A cysteine set in a helix is the landmark of this site on calpain-13 (UniProt Q6MZZ7), a member of the calpain family of cysteine proteases. The binder is a 126-residue nanobody, and each design below edits the current lead and is compared with it. All structures and changes in binding are computed predictions, unconfirmed by measurement.

Target: TFKDETFPAADSSIGQKLLQEKRLSNVIWKRPQDLPGGPPHFILDDISRFDIQQGGAADCWFLAALGSLTQNPQYRQKILMVQSFSHQYAGIFRFRFWQCGQWVEVVIDDRLPVQGDKCLFVRPRHQNQEFWPCLLEKAYAKLLGSYSDLHYGFLEDALVDLTGGVITNIHLHSSPVDLVKAVKTATKAGSLITCATPSGPTDTAQAMENGLVSLHAYTVTGAEQIQYRRGWEEIISLWNPWGWGEAEWRGRWSDGSQEWEETCDPRKSQLHKKREDGEFWMSCQDFQQKFIAMFICSEI

Starting nanobody: QVQLVESGGGLVQPGGSLRLSCAASGFTSYPFRTYTLGWFRQAPGQGLEAVAAITHSGGRTYYADSVKGRFTISRDNSKNTLYLQMNSLRAEDTAVYYCAAVPSYGKFYTDMYDYWGQGTLVTVSS

Predicted complex (target, then binder):
């Protein structure tokens, strides 16, 4: 099986920042077939943002962009080529990224850094043994130099590297914006949409009392006007690249909130009970107060 | 109240070097170490141009193509100071240079930054 000499299964590929910050030593690298959980898959069924679960690198800026990309078939096919752990398998995987005005192919071996029987960074979704997110993260780490180079990057860079597109930056506290119109227009055009919370009391991402994560990037997945009491409210849906969990919004329109019980909008079961986990709704008013920026990446 | 004060500007010959500093104070809402910082410039009669940006940890930097390879942005979180090392200066680098800050994750352009300094003039001339 292939062994990549330019991005080896060694500490140099992880990088000193993460080795020191996480106090990692003697990191083991394993191919997916050597991990517990059964036969590995590159893609199982279809590509979904819910296949992604952020691990030990603070790369939500990349994973939020990737979450949005999974909703665009053209970019999915461009980035994620047909590959498998069975047909003509040689331990080689390849991905494409936009670099300096052109698409560049990045080739990796499938040795992933692990501790015990768990991946250190992006993990395969629960019982699925689906490895495209882990391998794509490794390819992006190789492109940038190391896994340490994924630690707290610029969200705009990830959007461009996945699309070759143009970024529109919206400062939510200083720019008037019709959020529902902007999100619907961008979604219809196939644009990628992400957003970011402001800093918190420390220089690391942390869950806050309201359920949002400070210094963190989210995928914007939709926006709607919804009937509520004697009027209409605007709501926006978000996905947290942590993959799920206790750090989800707890305010108005959150999962299980009274607003969902009280709305008479005929679409409530469609909007609230999506099949996807890890998404939540919040009012656009709360979004503009709690988030600082929204980024829309559009095709030229 | 957040205050940003630039220093280190002046007159320099083409090919020369300057080091700009931005002293920051008044960070009551969020600590300095949690801000994205940037340098911007405005040449006479021109709009504001992004020059460089650096993440809160200093782990990622951005440079405009016109300065890449010649300028280096850095920060010292223990001194609440942002720096711009400018080497191989050219006449077109003549501008007022501003530092700016925003308490957020990710790179931002001019309309995204919350706090701005008053600027320091750099003149590159024979």
């Amino acid at each position: 099986t292939f062994k990549d000499e330019t991005f080896p299964a060694a500490d140099s590929s992880i990088g000193q920042k993460l080795l020191q910050e996480k106090r990692l030593s003697n990191v083991i690298w394993k191919r997916p077939q050597d991990l517990p959980g059964g036969p590995p898959h590159f893609i199982l069924d279809d590509i979904s943002r819910f296949d992604i679960q952020q691990g030990g690198a603070a790369d939500c800026w990349f994973l939020a962009a990737l979450g949005s990309l999974t909703q665009n078939p053209q970019y999915r096919q461009k980035i994620l080529m047909v590959q498998s752990f069975s047909h003509q398998y040689a331990g080689i995987f390849r991905f494409r990224f936009w670099q300096c005005g052109q698409w560049v192919e990045v080739v990796i071996d499938d040795r992933l850094p692990v501790q015990g029987d768990k991946c250190l960074f992006v993990r395969p979704r629960h019982q699925n043994q689906e490895f495209w997110p882990c391998l794509l993260e490794k390819a992006y780490a190789k492109l940038l130099g190391s896994y340490s180079d994924l630690h707290y990057g610029f969200l705009e860079d990830a959007l461009v590297d996945l699309t070759g597109g143009v970024i529109t930056n919206i400062h939510l506290h200083s720019s008037p914006v019709d959020l529902v119109k902007a999100v619907k227009t961008a979604t219809k055009a196939g644009s990628l949409i992400t957003c970011a919370t402001p800093s918190g009391p420390t220089d690391t991402a942390q869950a806050m009392e309201n359920g949002l994560v400070s210094l963190h990037a989210y995928t914007v997945t939709g926006a709607e006007q919804i009937q509520y009491r004697r009027g209409w409210e605007e709501i926006i849906s978000l996905w947290n690249p942590w993959g799920w969990g206790e750090a989800e919004w707890r305010g108005r329109w959150s999962d299980g909130s009274q607003e969902w019980e009280e709305t008479c909008d005929p679409r409530k079961s469609q909007l609230h009970k999506k099949r996807e986990d890890g998404e939540f709704w919040m009012s656009c008013q709360d979004f503009q107060q709690k988030f600082i920026a929204m980024f829309i990446c559009s095709e030229i | 109240q957040v205050q940003l004060v630039e220093s280190g500007g002046g007159l320099v010959q083409p090919g020369g070097s300057l080091r700009l500093s931005c002293a920051a104070s008044g960070f009551t809402s969020y600590p300095f170490r949690t801000y994205t910082l940037g340098w911007f410039r405005q040449a006479p009669g021109q709009g504001l141009e992004a020059v460089a940006a650096i993440t809160h940890s200093g782990g990622r930097t951005y440079y405009a193509d016109s300065v890449k390879g010649r300028f280096t942005i850095s920060r010292d979180n223990s001194k609440n100071t942002l720096y711009l090392q400018m080497n191989s200066l050219r006449a077109e680098d003549t501008a007022v240079y501003y530092c700016a800050a925003v308490p957020s994750y990710g790179k931002f352009y001019t309309d995204m930054y919350d706090y701005w300094g008053q600027g320091t003039l750099v003149t590159v001339s024979s």

Numbering runs sequentially along each chain, without an antibody scheme.

## Design 1: Tyr30Asn

Q: The starting nanobody has no reliable pose, so the contacts of its CDR1 tyrosine are unknown. After Tyr30Asn, is predicted binding up, down or flat?

A: Probably down. The variant cannot be placed reliably either, so contacts offer no explanation. The start remains the current lead.

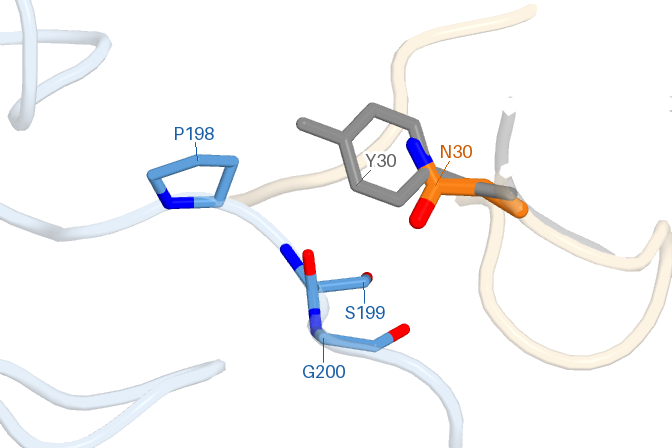
Tyr30Asn, with the old side chain in gray, the new one in orange, and target residues Pro198, Ser199 and Gly200 in blue. Dashes in these pictures mark polar contacts in a single prediction; a bond that most other predictions lack is treated as absent in the text.

## Design 2: Arg60Asn and Tyr105Phe

Q: Arg60Asn removes a charge from CDR2 and Tyr105Phe a hydroxyl from CDR3, both with unknown contacts. Is the prediction a better binder, a worse one or an equivalent?

A: Probably a worse one, and neither edit is kept. The pose stays uncertain, and their effects cannot be separated.

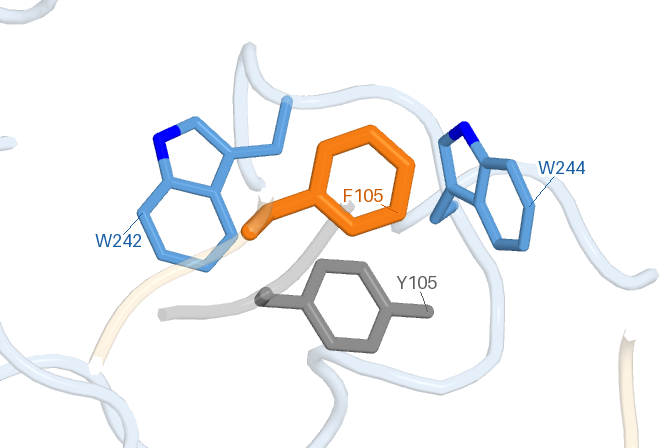
Tyr105Phe with target Trp242 and Trp244, the old binder laid onto the new pose.

## Design 3: Val102His and Ser104Gly

Q: Val102His and Ser104Gly change CDR3 residues with no established partners. Is modelled binding tightened or loosened?

A: Tightened, by the look of it, and this becomes the current lead. A credible pose appears, with Gly104 grazing target Thr197, Pro198, Ser199 and Ile292, while His102 makes no consistent contact. Glycine may let the loop lie closer to the target, but neither edit can be credited alone.

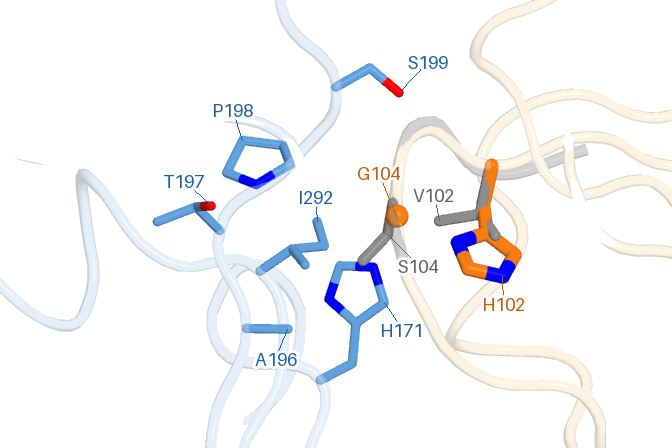
Val102His and Ser104Gly with target His171, Thr197, Pro198, Ser199 and Ile292.

## Design 4: His102Val and Tyr109Trp

Q: His102Val reverts a residue with no steady partner, and Tyr109Trp enlarges a CDR3 ring resting on target Asn169. Does predicted binding go up, go down or stay flat?

A: Far down, with no dependable pose, so both are dropped. Tryptophan may be too bulky, or the histidine may support the loop's shape.

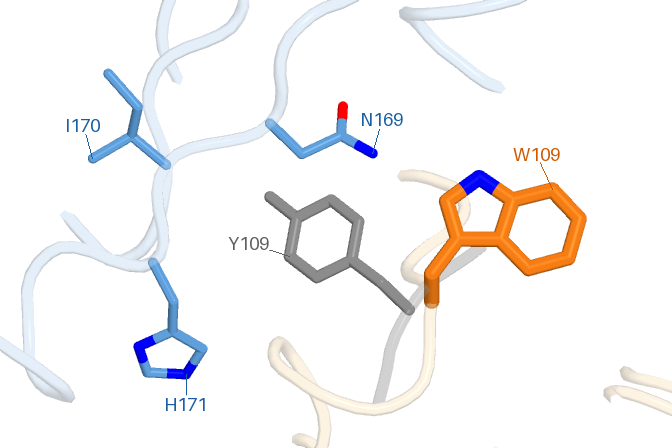
Tyr109Trp with target Asn169, Ile170 and His171.

## Design 5: Gly104Trp

Q: Gly104Trp puts a large ring where the binder skims target Thr197 to Ser199 and Ile292. Should we expect a better, worse or equivalent binder?

A: A far worse one is predicted, and the pose becomes uncertain. There is likely little room beside this target loop. Glycine stays.

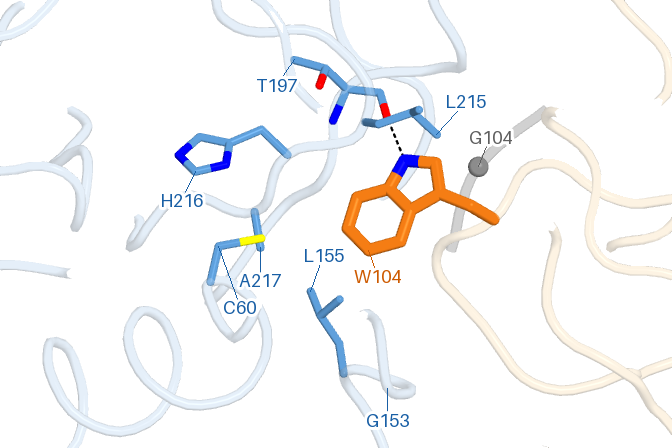
Gly104Trp with target Cys60, Thr197, Leu215 and His216.

## Design 6: His56Phe

Q: His56 in CDR2 lies against target Tyr152, Asp203 and Leu215, and hydrogen-bonds to the Asp203 backbone. Does His56Phe tighten or loosen modelled binding?

A: It appears to loosen it greatly, leaving no clear pose. Phenylalanine keeps a ring but cannot make that hydrogen bond, which suggests the polar nitrogen matters. Histidine stays.

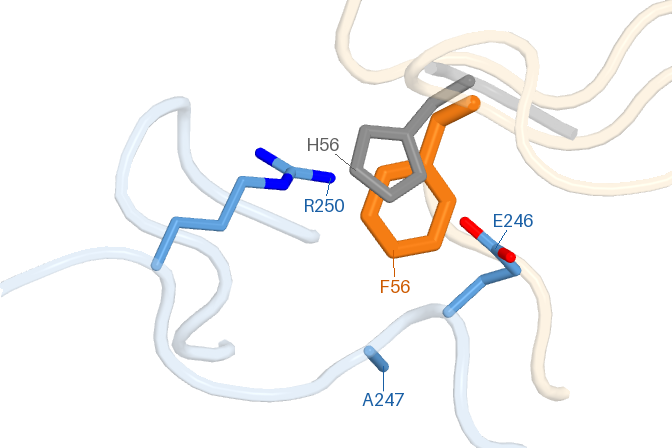
His56Phe with target Glu246, Ala247 and Arg250, the old binder overlaid on the new pose.

## Design 7: Tyr30Trp and His102Val

Q: Tyr30Trp enlarges a ring lying on target Ser199 and Gly200, while His102Val again replaces a residue without a steady contact. Is computed binding up, down or flat?

A: Sharply down, with no trustworthy pose, and neither is kept. Sharing His102Val with design 4 casts suspicion on that edit, though each tryptophan could be harmful by itself.

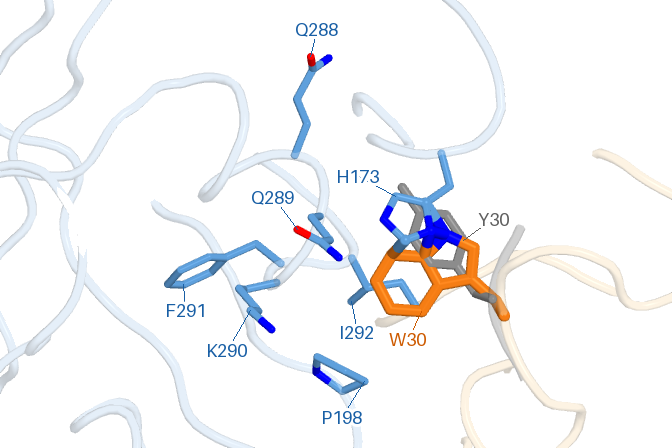
Tyr30Trp with target His173, Pro198 and Gln288 to Ile292, the old binder laid onto the new pose.

## Design 8: Gly106Arg

Q: Gly106 in CDR3 brushes target Phe154 and Glu156. Does Gly106Arg give a better, worse or equivalent binder?

A: Far worse, by prediction, and the nanobody loses its defined placement. A positive charge near glutamate sounds attractive, but the loop probably needs glycine's small size or backbone freedom. The edit is dropped.

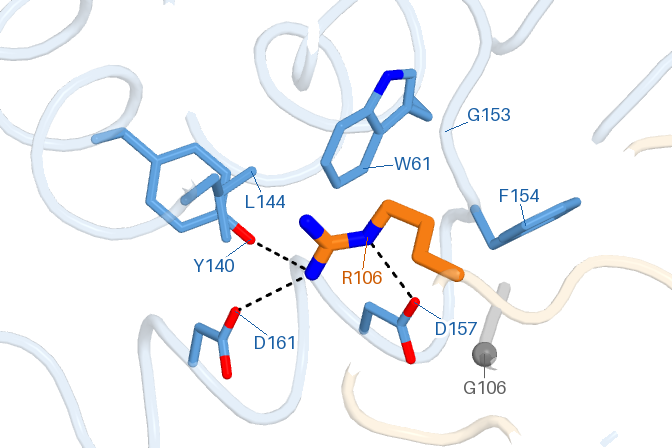
Gly106Arg with target Trp61, Phe154, Asp157 and Asp161, the old binder overlaid on the new pose.

## Design 9: Phe108Thr

Q: Phe108 in CDR3 has no consistent contact with the target. With Phe108Thr, is modelled binding tightened or loosened?

A: Greatly tightened, it seems, and this becomes the current lead. Thr108 lightly meets target Glu156, and binder Ala53 now rests against target Phe154. Replacing an idle ring with a small polar side chain may let the neighbouring loops settle onto the surface.

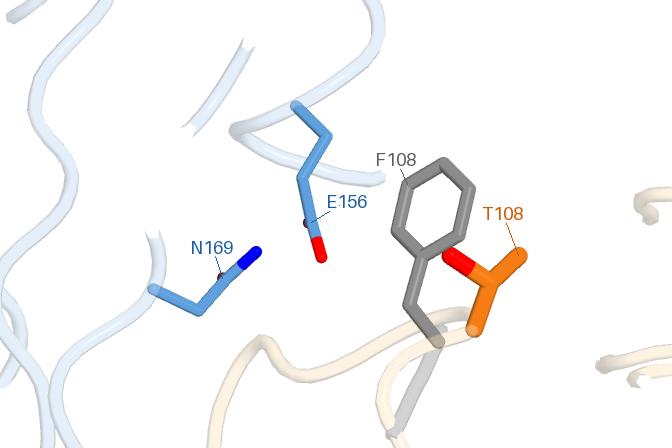
Phe108Thr with target Glu156 and Asn169.

## Design 10: Arg60Leu

Q: The binder's Arg60 lies along target Gly153 and Phe154. After Arg60Leu, is predicted binding up, down or flat?

A: Far down, without a reliable pose, so arginine stays. Leucine lacks its reach and charge, which plausibly suit a patch near the target's acidic Asp157. Asparagine in design 2 lacks both too, although that edit has a companion.

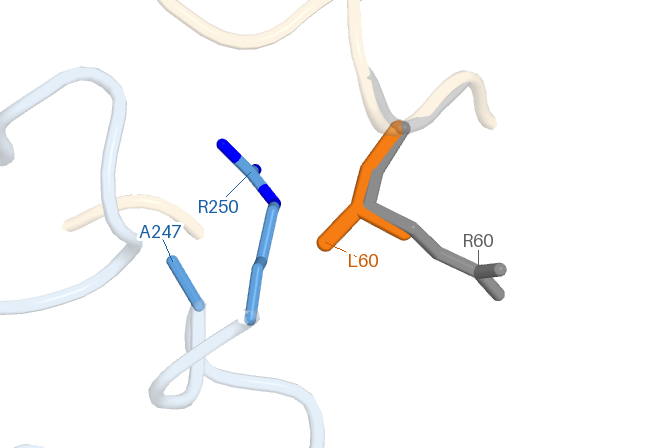
Arg60Leu with target Ala247 and Arg250, the old binder laid onto the new pose.

## Design 11: Lys107Asn

Q: Lys107 in CDR3 leans on target Phe154, forms a salt bridge with Asp157 and hydrogen-bonds through its backbone to Glu156. Is the Lys107Asn binder better, worse or equivalent?

A: Far better in the prediction, and it becomes the current lead. Asn107 only grazes target Phe154, Glu156 and Phe295, but contacts shift elsewhere. Binder Arg60 gains a hydrogen bond to the target's Asp149 backbone, binder Tyr62 meets Phe154, and the Gly104 backbone bonds to target Ser199.

In exchange, binder Thr55 leaves target Gly153, and binder Tyr105 loses its contact with Ala196 and its bond to the Leu215 backbone. The shorter side chain may allow a better overall fit that outweighs the salt bridge.

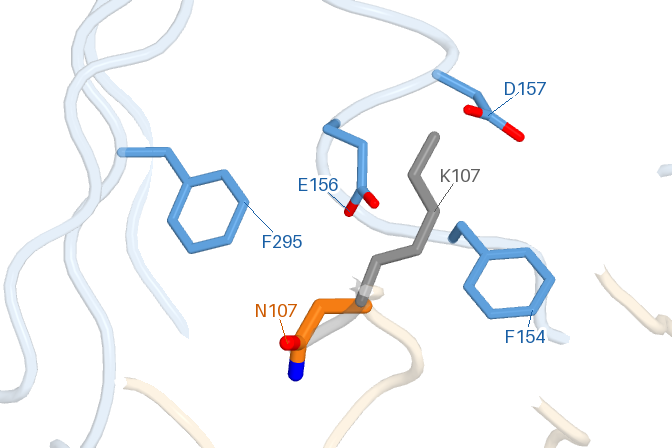
Lys107Asn with target Phe154, Glu156, Asp157 and Phe295.

## Design 12: Asp111His

Q: Asp111 in CDR3 makes only glancing contact with target Asn169 and His171. Does Asp111His tighten or loosen computed binding?

A: It looks much looser, with no settled pose, and aspartate stays. Such light contacts do not explain so large a loss.

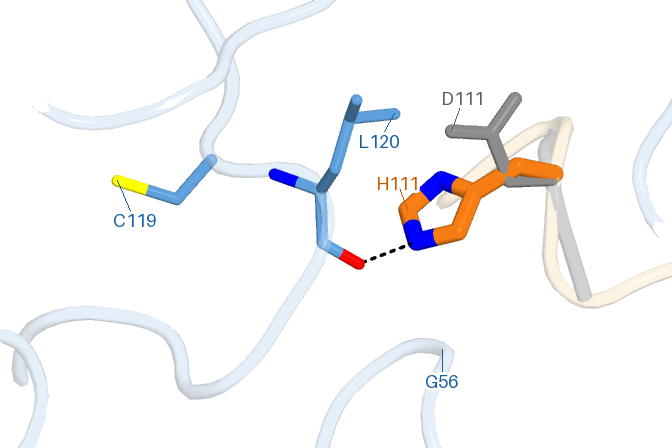
Asp111His with target Gly56, Cys119 and Leu120, the old binder overlaid on the new pose.

## Design 13: Thr34Leu and Tyr105Leu

Q: Thr34 in CDR1 hydrogen-bonds to target Ser199 and touches Thr202 and Asp203. Binder Tyr105 nestles among target Cys60, Trp61, Tyr152, Gly153, Leu155, Leu215 and His216, bonding to the Ala58 backbone. With Thr34Leu and Tyr105Leu, is predicted binding up, down or flat?

A: Steeply down, with the pose in doubt, and both are dropped. Losing threonine's hydroxyl, the pocket-filling ring or both could account for it.

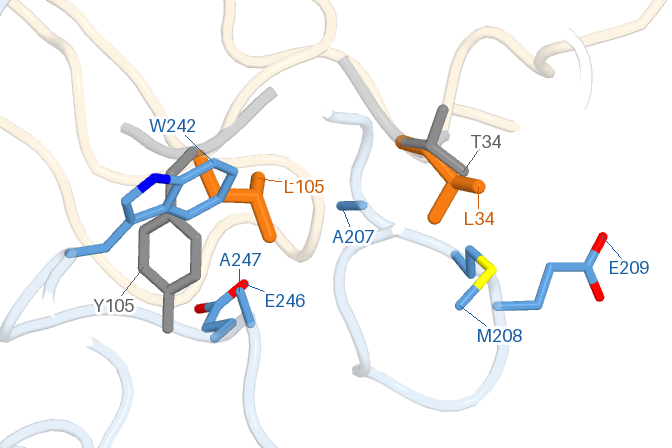
Thr34Leu and Tyr105Leu with target Met208, Glu209, Trp242 and Glu246, the old binder laid onto the new pose.

## Design 14: Tyr105Phe

Q: Tyr105Phe alone removes the hydroxyl that reaches target Ala58 from the pocket around Cys60. Is the expected binder better, worse or equivalent?

A: About equivalent, so the current lead keeps tyrosine. Phenylalanine retains the pocket contacts except those with Ala58 and Gly153. Binder Arg33 gains a salt bridge with target Asp203 as Thr34 loses touch with it. The ring seems to matter more than its hydroxyl.

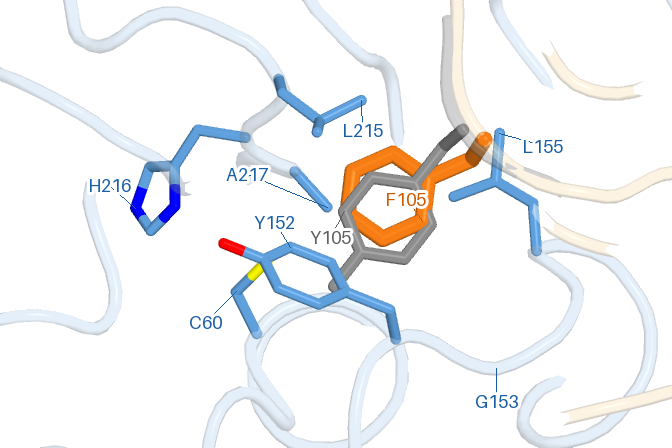
Tyr105Phe with target Cys60, Tyr152, Leu155, Leu215 and His216.

## What the target wants

The best of the series is design 11, carrying Val102His, Ser104Gly, Lys107Asn and Phe108Thr. It has a confidently modelled interface and is predicted to bind far better than the start.

Final nanobody: QVQLVESGGGLVQPGGSLRLSCAASGFTSYPFRTYTLGWFRQAPGQGLEAVAAITHSGGRTYYADSVKGRFTISRDNSKNTLYLQMNSLRAEDTAVYYCAAHPGYGNTYTDMYDYWGQGTLVTVSS

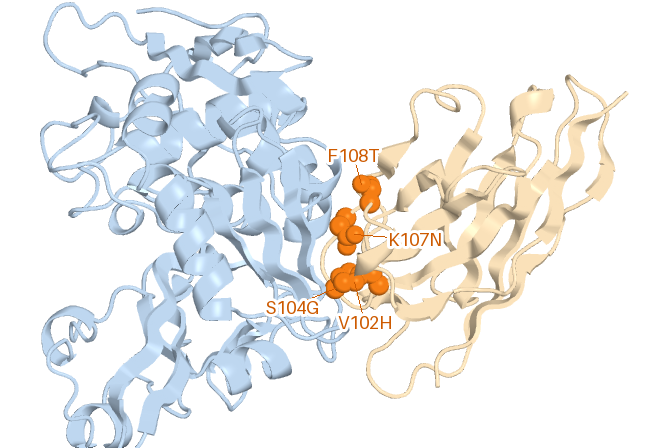
The final complex, with the target in pale blue, the binder in pale orange and side chains that differ from the start as orange spheres.

The predictions favor an aromatic ring at binder position 105, either tyrosine or phenylalanine, in the pocket by target Cys60. They favor glycine on either side, at 104 and 106, followed by compact polar residues at 107 and 108. In the final model, Thr108 hydrogen-bonds to target Glu156 and joins binder Ala53, Thr55, Arg60 and Tyr62 around target Phe154.

In CDR2, they favor a hydrogen-bonding ring at 56 and a long, positive side chain at 60, where arginine pairs with target Asp157. Binder Thr34, Pro103 and Gly104 hydrogen-bond to target Ser199, while Tyr109, Met112 and Asp114 cover the strand bearing target Asn169 and His171, though most of these are not tested singly.

The predictions also favor keeping binder Tyr30, His102 and Asp111, for less clear reasons. They argue against bulk at 104, 106 or 108, against lysine at 107 despite its salt bridge, and against purely hydrophobic replacements at 56 and 60.